# Reshaping a nanobody against a YlbF family regulator

The target is a YlbF family regulator from *Eubacterium cellulosolvens*, possibly just one domain of the protein.

Target sequence: MDEVTVKLQELINAMKKSEDYVRYRELEAKLNNDPEMRQRIDQYRQRVFDMQQADRDLFEETDYVLHEFNTLLTEQTASDFLDAEGAVCRMIQRVVDAINREVDVKIPRV

Starting nanobody (VHH): EVQLVESGGGLVQAGGSLRLSCAASGSISNSLLMRWYRQAPGKQRELVASITNSGSTRYVDSVKGRFTISRDNAENTLYLQMNSLKPEDTAVYYCWDFPMYGRGGPYWGQGTQVTVSS

Predicted structure:
Amino acid sequence: MDEVTVKLQELINAMKKSEDYVRYRELEAKLNNDPEMRQRIDQYRQRVFDMQQADRDLFEETDYVLHEFNTLLTEQTASDFLDAEGAVCRMIQRVVDAINREVDVKIPRV
Amino acid sequence: EVQLVESGGGLVQAGGSLRLSCAASGSISNSLLMRWYRQAPGKQRELVASITNSGSTRYVDSVKGRFTISRDNAENTLYLQMNSLKPEDTAVYYCWDFPMYGRGGPYWGQGTQVTVSS
Repeated sequence: MDEVTVKLQELINAMKKSEDYVRYRELEAKLNNDPEMRQRIDQYRQRVFDMQQADRDLFEETDYVLHEFNTLLTEQTASDFLDAEGAVCRMIQRVVDAINREVDVKIPRV
Repeated sequence: EVQLVESGGGLVQAGGSLRLSCAASGSISNSLLMRWYRQAPGKQRELVASITNSGSTRYVDSVKGRFTISRDNAENTLYLQMNSLKPEDTAVYYCWDFPMYGRGGPYWGQGTQVTVSS
């Protein structure tokens, strides 16, 4: 196994041992036993994803989404899971951004 | 888990200027929409300005031409430049963030007081 692969595995292990990842996995496991709540969270996540495609519409669409999902977003189970998911996503994005910034490849444009 | 901390408020005379800052504990490059709200005594919190990740902006009519919302992704900071201030701009100003990932917020700052004297 080459040195890059060894260090990558060490990094992955460190990420999996983080408080953010452990909390996310605990909450995910609890959510897997509540398929109705999971579906409500997935519907919200899909709506937020769709909003990313309508940049200029974000000003009004955000208010509609937050109003539509207000009950869900005030429930502790959903709030805790979504916050934990967000923390893990931010950790992953930080790692990816660092790699892309520091280990870049120049590709000619045609 | 995202924390937003506002600063730059204070007492200023009418016609003066202030620049509010909102420091985020996480990367704001992941935000779909960031906003400034304000709340005057005895009134409901109201939207002041919005900015998208792509830099598109909107303002409530009462501040157009006087206030400028901006963001600096490298410093993880949202700004509100307030010029030609009026007594009716007196309020607690709140930073607001709706990020792309996770629950994603919305997250609120604690607020910073802006007082405009006659």

The site is mostly helical. The target offers a hydrophobic patch around Val48, Met51, Leu58, Phe59, Thr62 and Leu66, which the binder covers with Leu33, Phe98 and their neighbors. The binder's Arg35 and Arg58 pair with the target's Asp63 and Glu60, while CDR2 reaches a target loop at Asp55. CDR3 extends to another helical stretch, around the target's Asp83 and Cys89.

Every structure and binding verdict here comes from prediction, and none from measurement. Numbering runs sequentially along each chain, without an antibody scheme. Each variant is built on the working design, the best so far, and compared with it.

## Tyrosine in place of Leu32

In silico, tyrosine in place of Leu32 should lower affinity for the target. This CDR1 leucine rests against the target's Gln52. The variant cannot be placed reliably on the target, so there are no new contacts to read. A long, rigid ring may be too much for the space, and the leucine stays.

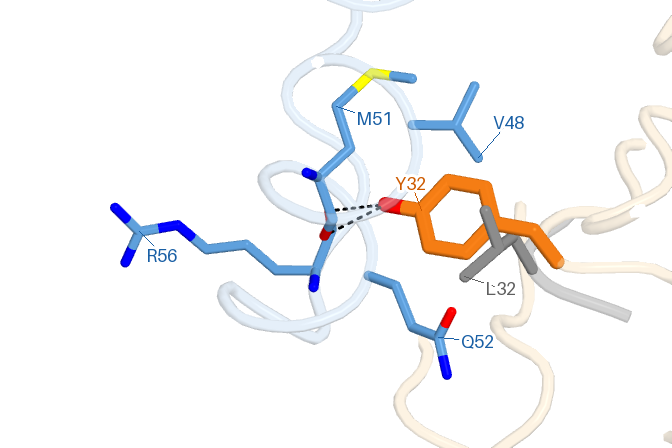
Tyrosine in place of Leu32 near the target's Val48, Met51, Gln52 and Arg56, with the old side chain gray, the new one orange and target residues blue. Dashes in these pictures mark polar contacts in a single prediction; the description keeps to bonds found in a majority of the models.

## Arginine in place of Ser54

With arginine in place of Ser54, the modelled interface is plausibly more stable. The CDR2 serine hydrogen-bonds to the target's Asp55. Arginine lies against that aspartate instead, and the binder's Ser56 takes over the hydrogen bond. No salt bridge appears, but positive charge probably suits this acidic loop. Although the binder's Glu1 now comes close to the like charge of the target's Asp83, this variant becomes the working design.

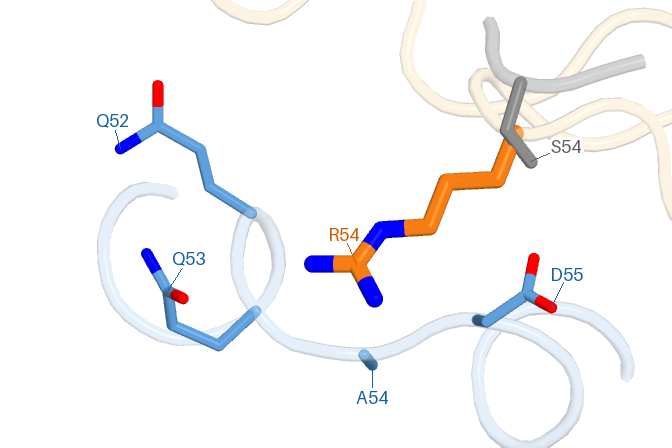
Arginine in place of Ser54, beside the target's Gln52, Gln53, Ala54 and Asp55.

## Tryptophan in place of Asn30

According to the prediction, the variant with tryptophan in place of Asn30 binds about as well as the working design. The CDR1 asparagine has no lasting contact, whereas the indole reaches the target's Gln93. The binder's Met100 and Tyr101 also pick up the target's Val48 and Glu85, respectively. The added contact brings no clear benefit, and the replacement is set aside.

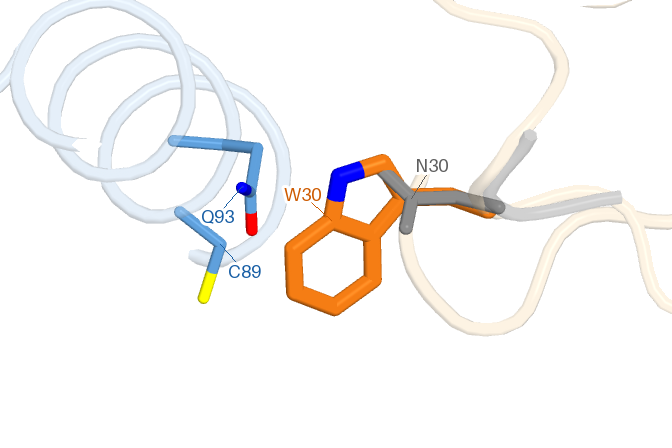
Tryptophan in place of Asn30, with the target's Cys89 and Gln93.

## Arginine in place of Ser29, leucine in place of Pro99

With arginine in place of Ser29 and leucine in place of Pro99, the modelled binder appears to outbind the working design by a wide margin. Neither old residue holds the target steadily. In CDR1, Arg29 now forms a salt bridge with the target's Asp97, while Leu99 in CDR3 only grazes the target's Val48. New hydrogen bonds join the binder's Asn53 to the backbone of the target's Gln52, and the backbone of the binder's Arg103 to the target's Tyr44.

The salt bridge is an attractive explanation, but removing a proline could also let CDR3 settle differently. The credit cannot be divided, and both replacements are carried forward.

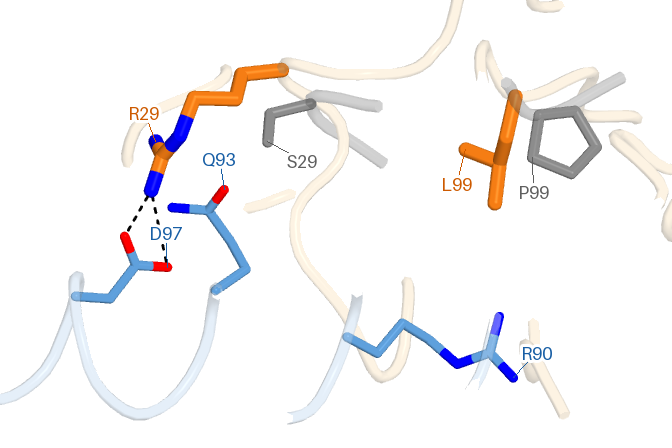
The variant with arginine in place of Ser29 and leucine in place of Pro99, showing the target's Arg90, Gln93 and Asp97.

## Histidine in place of Tyr101

Predicted affinity falls sharply with histidine in place of Tyr101. The CDR3 tyrosine lies over the target's Gly86 and Cys89, where the glycine leaves room for a broad ring to approach the helix. The smaller, more polar histidine touches the target's Arg90 instead, and probably covers that surface poorly. In CDR2, Thr52 trades the target's Asp55 and Leu58 for Asp57. The binder's Arg54 gains a salt bridge to the target's Asp55, evidently too little to compensate, and the tyrosine is retained.

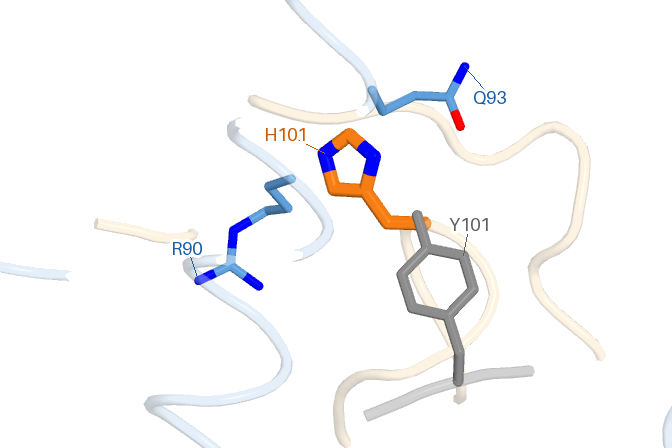
Histidine in place of Tyr101 near the target's Arg90 and Gln93, with the old binder laid onto the new pose.

## Valine in place of Thr52

Benchmarked against the working design, the variant with valine in place of Thr52 ranks far lower for predicted binding. This CDR2 threonine hydrogen-bonds to the target's Asp55 while touching Leu58 and Phe59. Valine has nearly the same shape but no hydroxyl. It keeps the target's Phe59 and meets Asp57, but loses both Asp55 and Leu58. The binder's Asn53 and Arg103 shed hydrogen bonds too, suggesting that the hydroxyl helps seat the whole binder. Threonine stays.

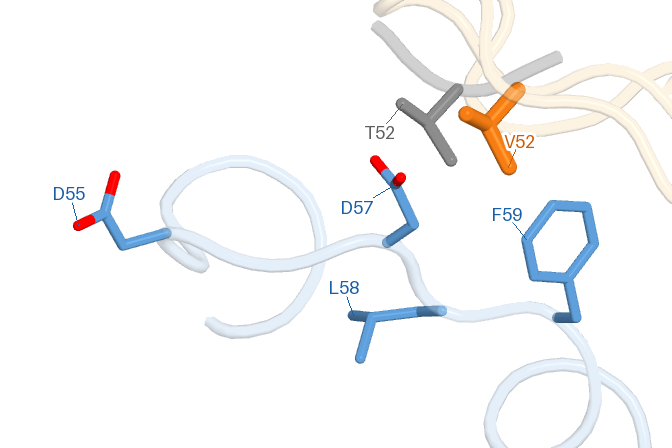
Valine in place of Thr52, with the target's Asp55, Asp57, Leu58 and Phe59.

## Phenylalanine in place of Leu99

In silico, phenylalanine in place of Leu99 should leave affinity essentially unchanged. Either side chain merely brushes the target's Val48, so extra bulk here probably has little to grip. A new hydrogen bond from the binder's Ser27 to the target's Asp97 makes no evident difference, and the working design keeps leucine.

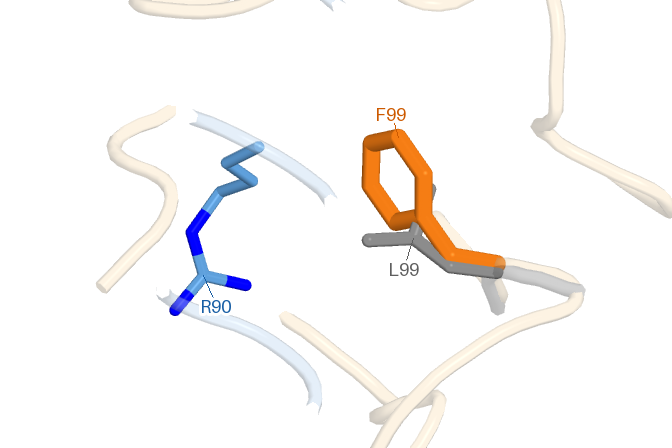
Phenylalanine in place of Leu99, shown with the target's Arg90.

## Phenylalanine in place of Ser56, aspartate in place of Gly102

With phenylalanine in place of Ser56 and aspartate in place of Gly102, the computed interface is plausibly much less stable. The CDR2 serine hydrogen-bonds to the target's Asp55 and touches Arg56 and Phe59. The CDR3 glycine hydrogen-bonds through its backbone to the target's Arg45. The variant has no trustworthy binding arrangement to inspect. Losing a hydroxyl and adding a side chain where there was none could each do harm, so neither can be singled out. Both are dropped.

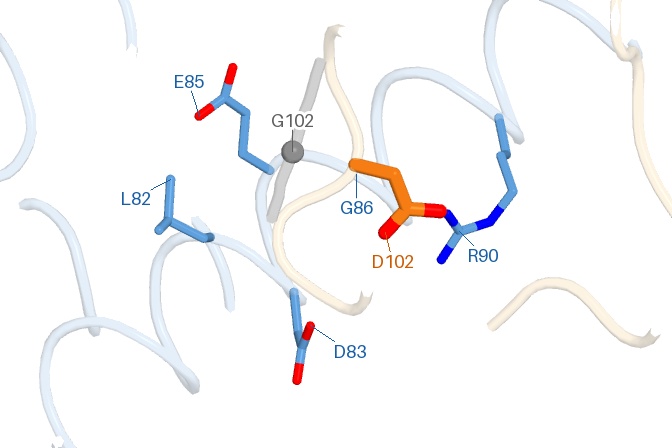
Aspartate in place of Gly102 near the target's Leu82, Asp83, Glu85, Gly86 and Arg90, with the variant laid onto the earlier design's pose.

## Arginine in place of Gly102

According to the prediction, the variant with arginine in place of Gly102 binds far worse than the working design. The backbone hydrogen bond to the target's Arg45 disappears, and the new side chain lies against the target's Cys89. The binder's Thr52 again slips from the target's Asp55 to Asp57. I suspect that CDR3 needs glycine's small size or backbone freedom to sit this close, so the glycine remains.

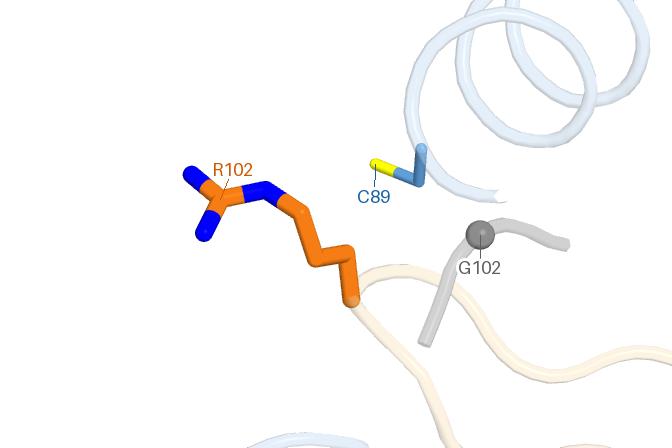
Arginine in place of Gly102 beside the target's Cys89, with the old binder laid onto the new pose.

## Glycine in place of Ser56

With glycine in place of Ser56, the binder appears in the model to underperform the working design. The serine's contacts with the target's Asp55 and Arg56 go, leaving a faint touch on Phe59. The binder's Asn53 also loses its hydrogen bond to the target backbone. Glycine can hardly crowd anything, so the likely cost is the missing hydroxyl, perhaps with a looser CDR2. Serine is kept.

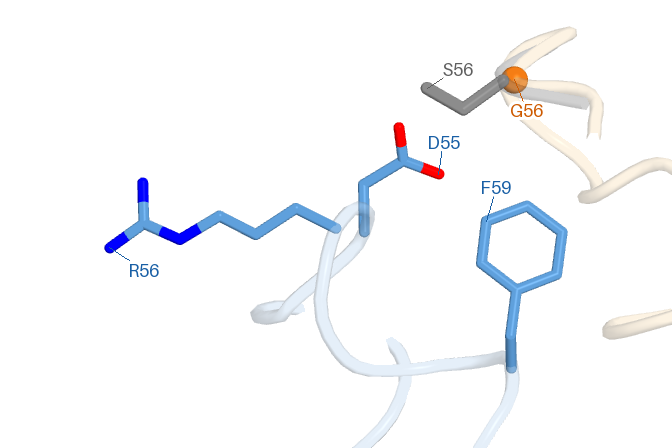
Glycine in place of Ser56, with the target's Asp55, Arg56 and Phe59.

## Leucine in place of Gly102

Predicted affinity drops steeply with leucine in place of Gly102. Leucine meets the target's Glu85 and Cys89, but the hydrogen bond to Arg45 is lost and the binder shifts on the target. Its Thr52 leaves the target's Asp55, and its Val2 leaves Arg90. A neutral side chain fares poorly just as a charged one does, which points to geometry more than charge. The working design is unchanged.

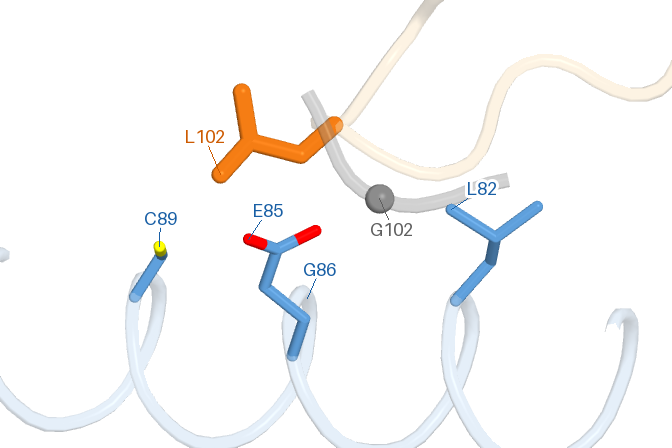
Leucine in place of Gly102, among the target's Leu82, Glu85, Gly86 and Cys89.

## Tyrosine in place of Arg103

Set against the working design, the variant with tyrosine in place of Arg103 ranks much lower in computed binding. This CDR3 arginine forms a salt bridge with the target's Asp83, a hydrogen bond with Ser79, and backbone hydrogen bonds with Tyr44 and Leu82. Tyrosine lies against the target's Tyr44, Arg45 and Val48 instead, and CDR2 loses its hydrogen bonds to the target's Asp55. Aromatic packing seems a poor substitute for a polar network tying two parts of the target together, and arginine stays.

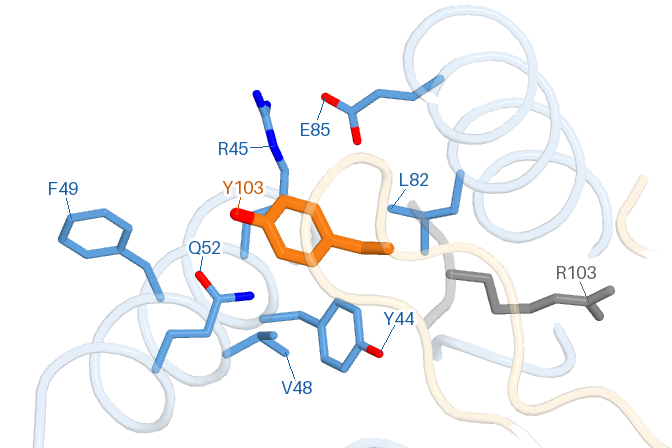
Tyrosine in place of Arg103, with the target's Tyr44, Arg45, Val48, Phe49, Gln52, Leu82 and Glu85.

## Leucine in place of Ser56, isoleucine in place of Phe98

In silico, leucine in place of Ser56 together with isoleucine in place of Phe98 should greatly lower affinity. The CDR3 phenylalanine spans the target's Val48, Thr62 and Leu66, which a shorter, branched residue might struggle to do. Leucine, meanwhile, cannot make the serine's hydrogen bond to the target's Asp55. No dependable pose emerges to test either idea or apportion the loss, and neither replacement is kept.

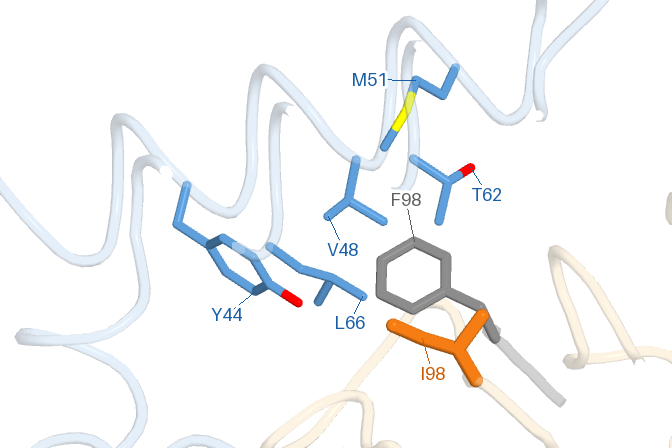
Isoleucine in place of Phe98, with the target's Tyr44, Val48, Met51, Thr62 and Leu66.

## Serine in place of Arg29, aspartate in place of Arg54

With serine in place of Arg29 and aspartate in place of Arg54, the predicted interface is plausibly less stable. Ser29 gives up the salt bridge to the target's Asp97. The binder's Asp54 makes no lasting contact and may be repelled by the target's Asp55, which also loses its hydrogen bond to the binder's Thr52. The binder's Arg58 finds a salt bridge with the target's Asp57, without making up the difference. The result fits a preference for positive charge, though it does not separate the two positions. Both arginines remain.

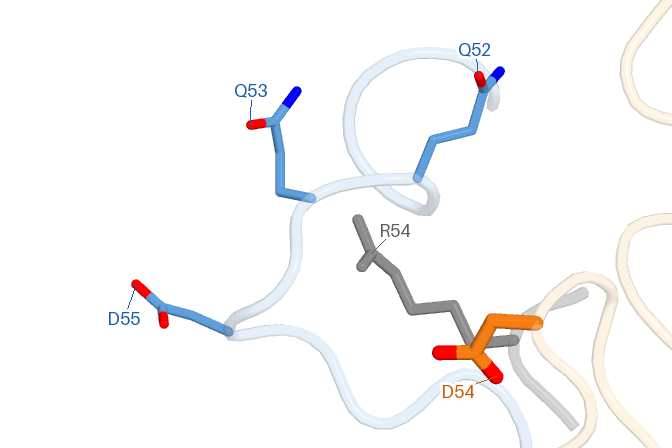
Aspartate in place of Arg54, near the target's Gln52, Gln53 and Asp55.

## Aspartate in place of Met100, methionine in place of Gly102

According to the prediction, the variant with aspartate in place of Met100 and methionine in place of Gly102 binds much more weakly than the working design. Both original CDR3 residues hydrogen-bond through their backbones to the target's Arg45, and Met100 also leans on the target's Gln52. Those bonds vanish. Asp100 only skims the target's Val48 and Gln52, while Met102 meets the target's Cys89, as arginine and leucine do at that position. Losing the glycine could account for the result, so the aspartate's share is unknown. Neither is carried forward.

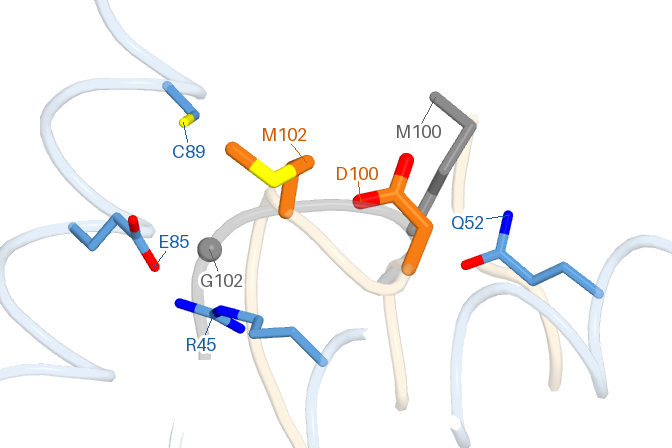
Methionine in place of Gly102 and aspartate in place of Met100 near the target's Arg45, Gln52, Glu85 and Cys89, with the old binder laid onto the new pose.

## Tryptophan in place of Asn30, alongside Arg29 and Leu99

With tryptophan in place of Asn30, the modelled binder now appears to outbind the working design. Asparagine only just reaches the target's Gln93, whereas tryptophan rests against it, and the binder's Tyr101 gains contact with the same glutamine. The replacement made no clear difference before Arg29 and Leu99 were present. Those may position the loops so that the indole becomes useful, although the contacts do not establish this. The tryptophan is kept.

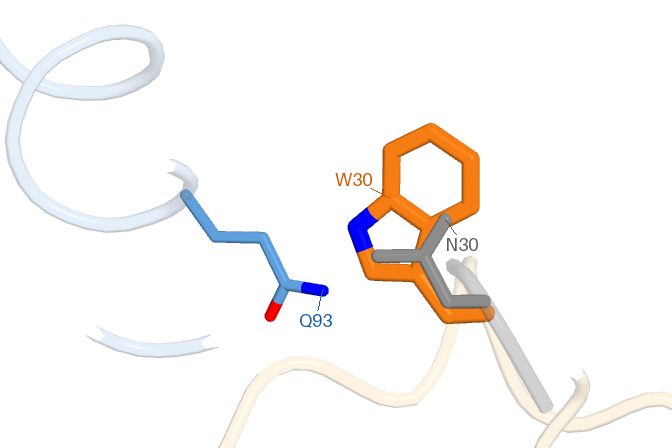
Tryptophan in place of Asn30, beside the target's Gln93.

## The resulting design

The best design overall carries Arg29, Trp30, Arg54 and Leu99. Its interface is confidently modelled, and its predicted binding is far better than that of the starting nanobody.

Final sequence: EVQLVESGGGLVQAGGSLRLSCAASGSIRWSLLMRWYRQAPGKQRELVASITNRGSTRYVDSVKGRFTISRDNAENTLYLQMNSLKPEDTAVYYCWDFLMYGRGGPYWGQGTQVTVSS

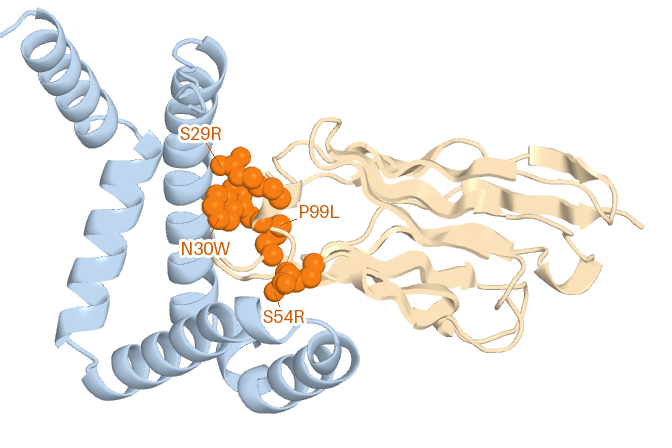
The whole final complex, with the target pale blue, the binder pale orange and the side chains that differ from the start as orange spheres.

## What this target wants from a binder

The predictions favor keeping the hydrophobic center covered. The binder's Leu32, Leu33 and Phe98 do this, with Arg35 and Arg58 pairing with the target's Asp63 and Glu60 alongside. Among these positions, only 32 is varied alone, and it favors leucine over tyrosine.

At the target's Asp55 loop, the models prefer small hydroxyl side chains at binder positions 52 and 56, and arginine at 54. In CDR3 they favor a broad aromatic ring at 101 over the target's Gly86 and Cys89, glycine at 102, and arginine at 103 for its polar network.

There is room to add contact at the edge, where the binder's Arg29 reaches the target's Asp97 and Trp30 covers Gln93. Arg29 is favored as a pair with Leu99, a position that accepts phenylalanine about equally well, and Trp30 helps only once that pair is present.

The predictions argue against any of the tested side chains at binder position 102, against removing the hydroxyls at 52 or 56, and against giving up the arginines that face acidic target residues. New packing does not appear to repay the loss of the hydrogen bonds that seat CDR2 and CDR3.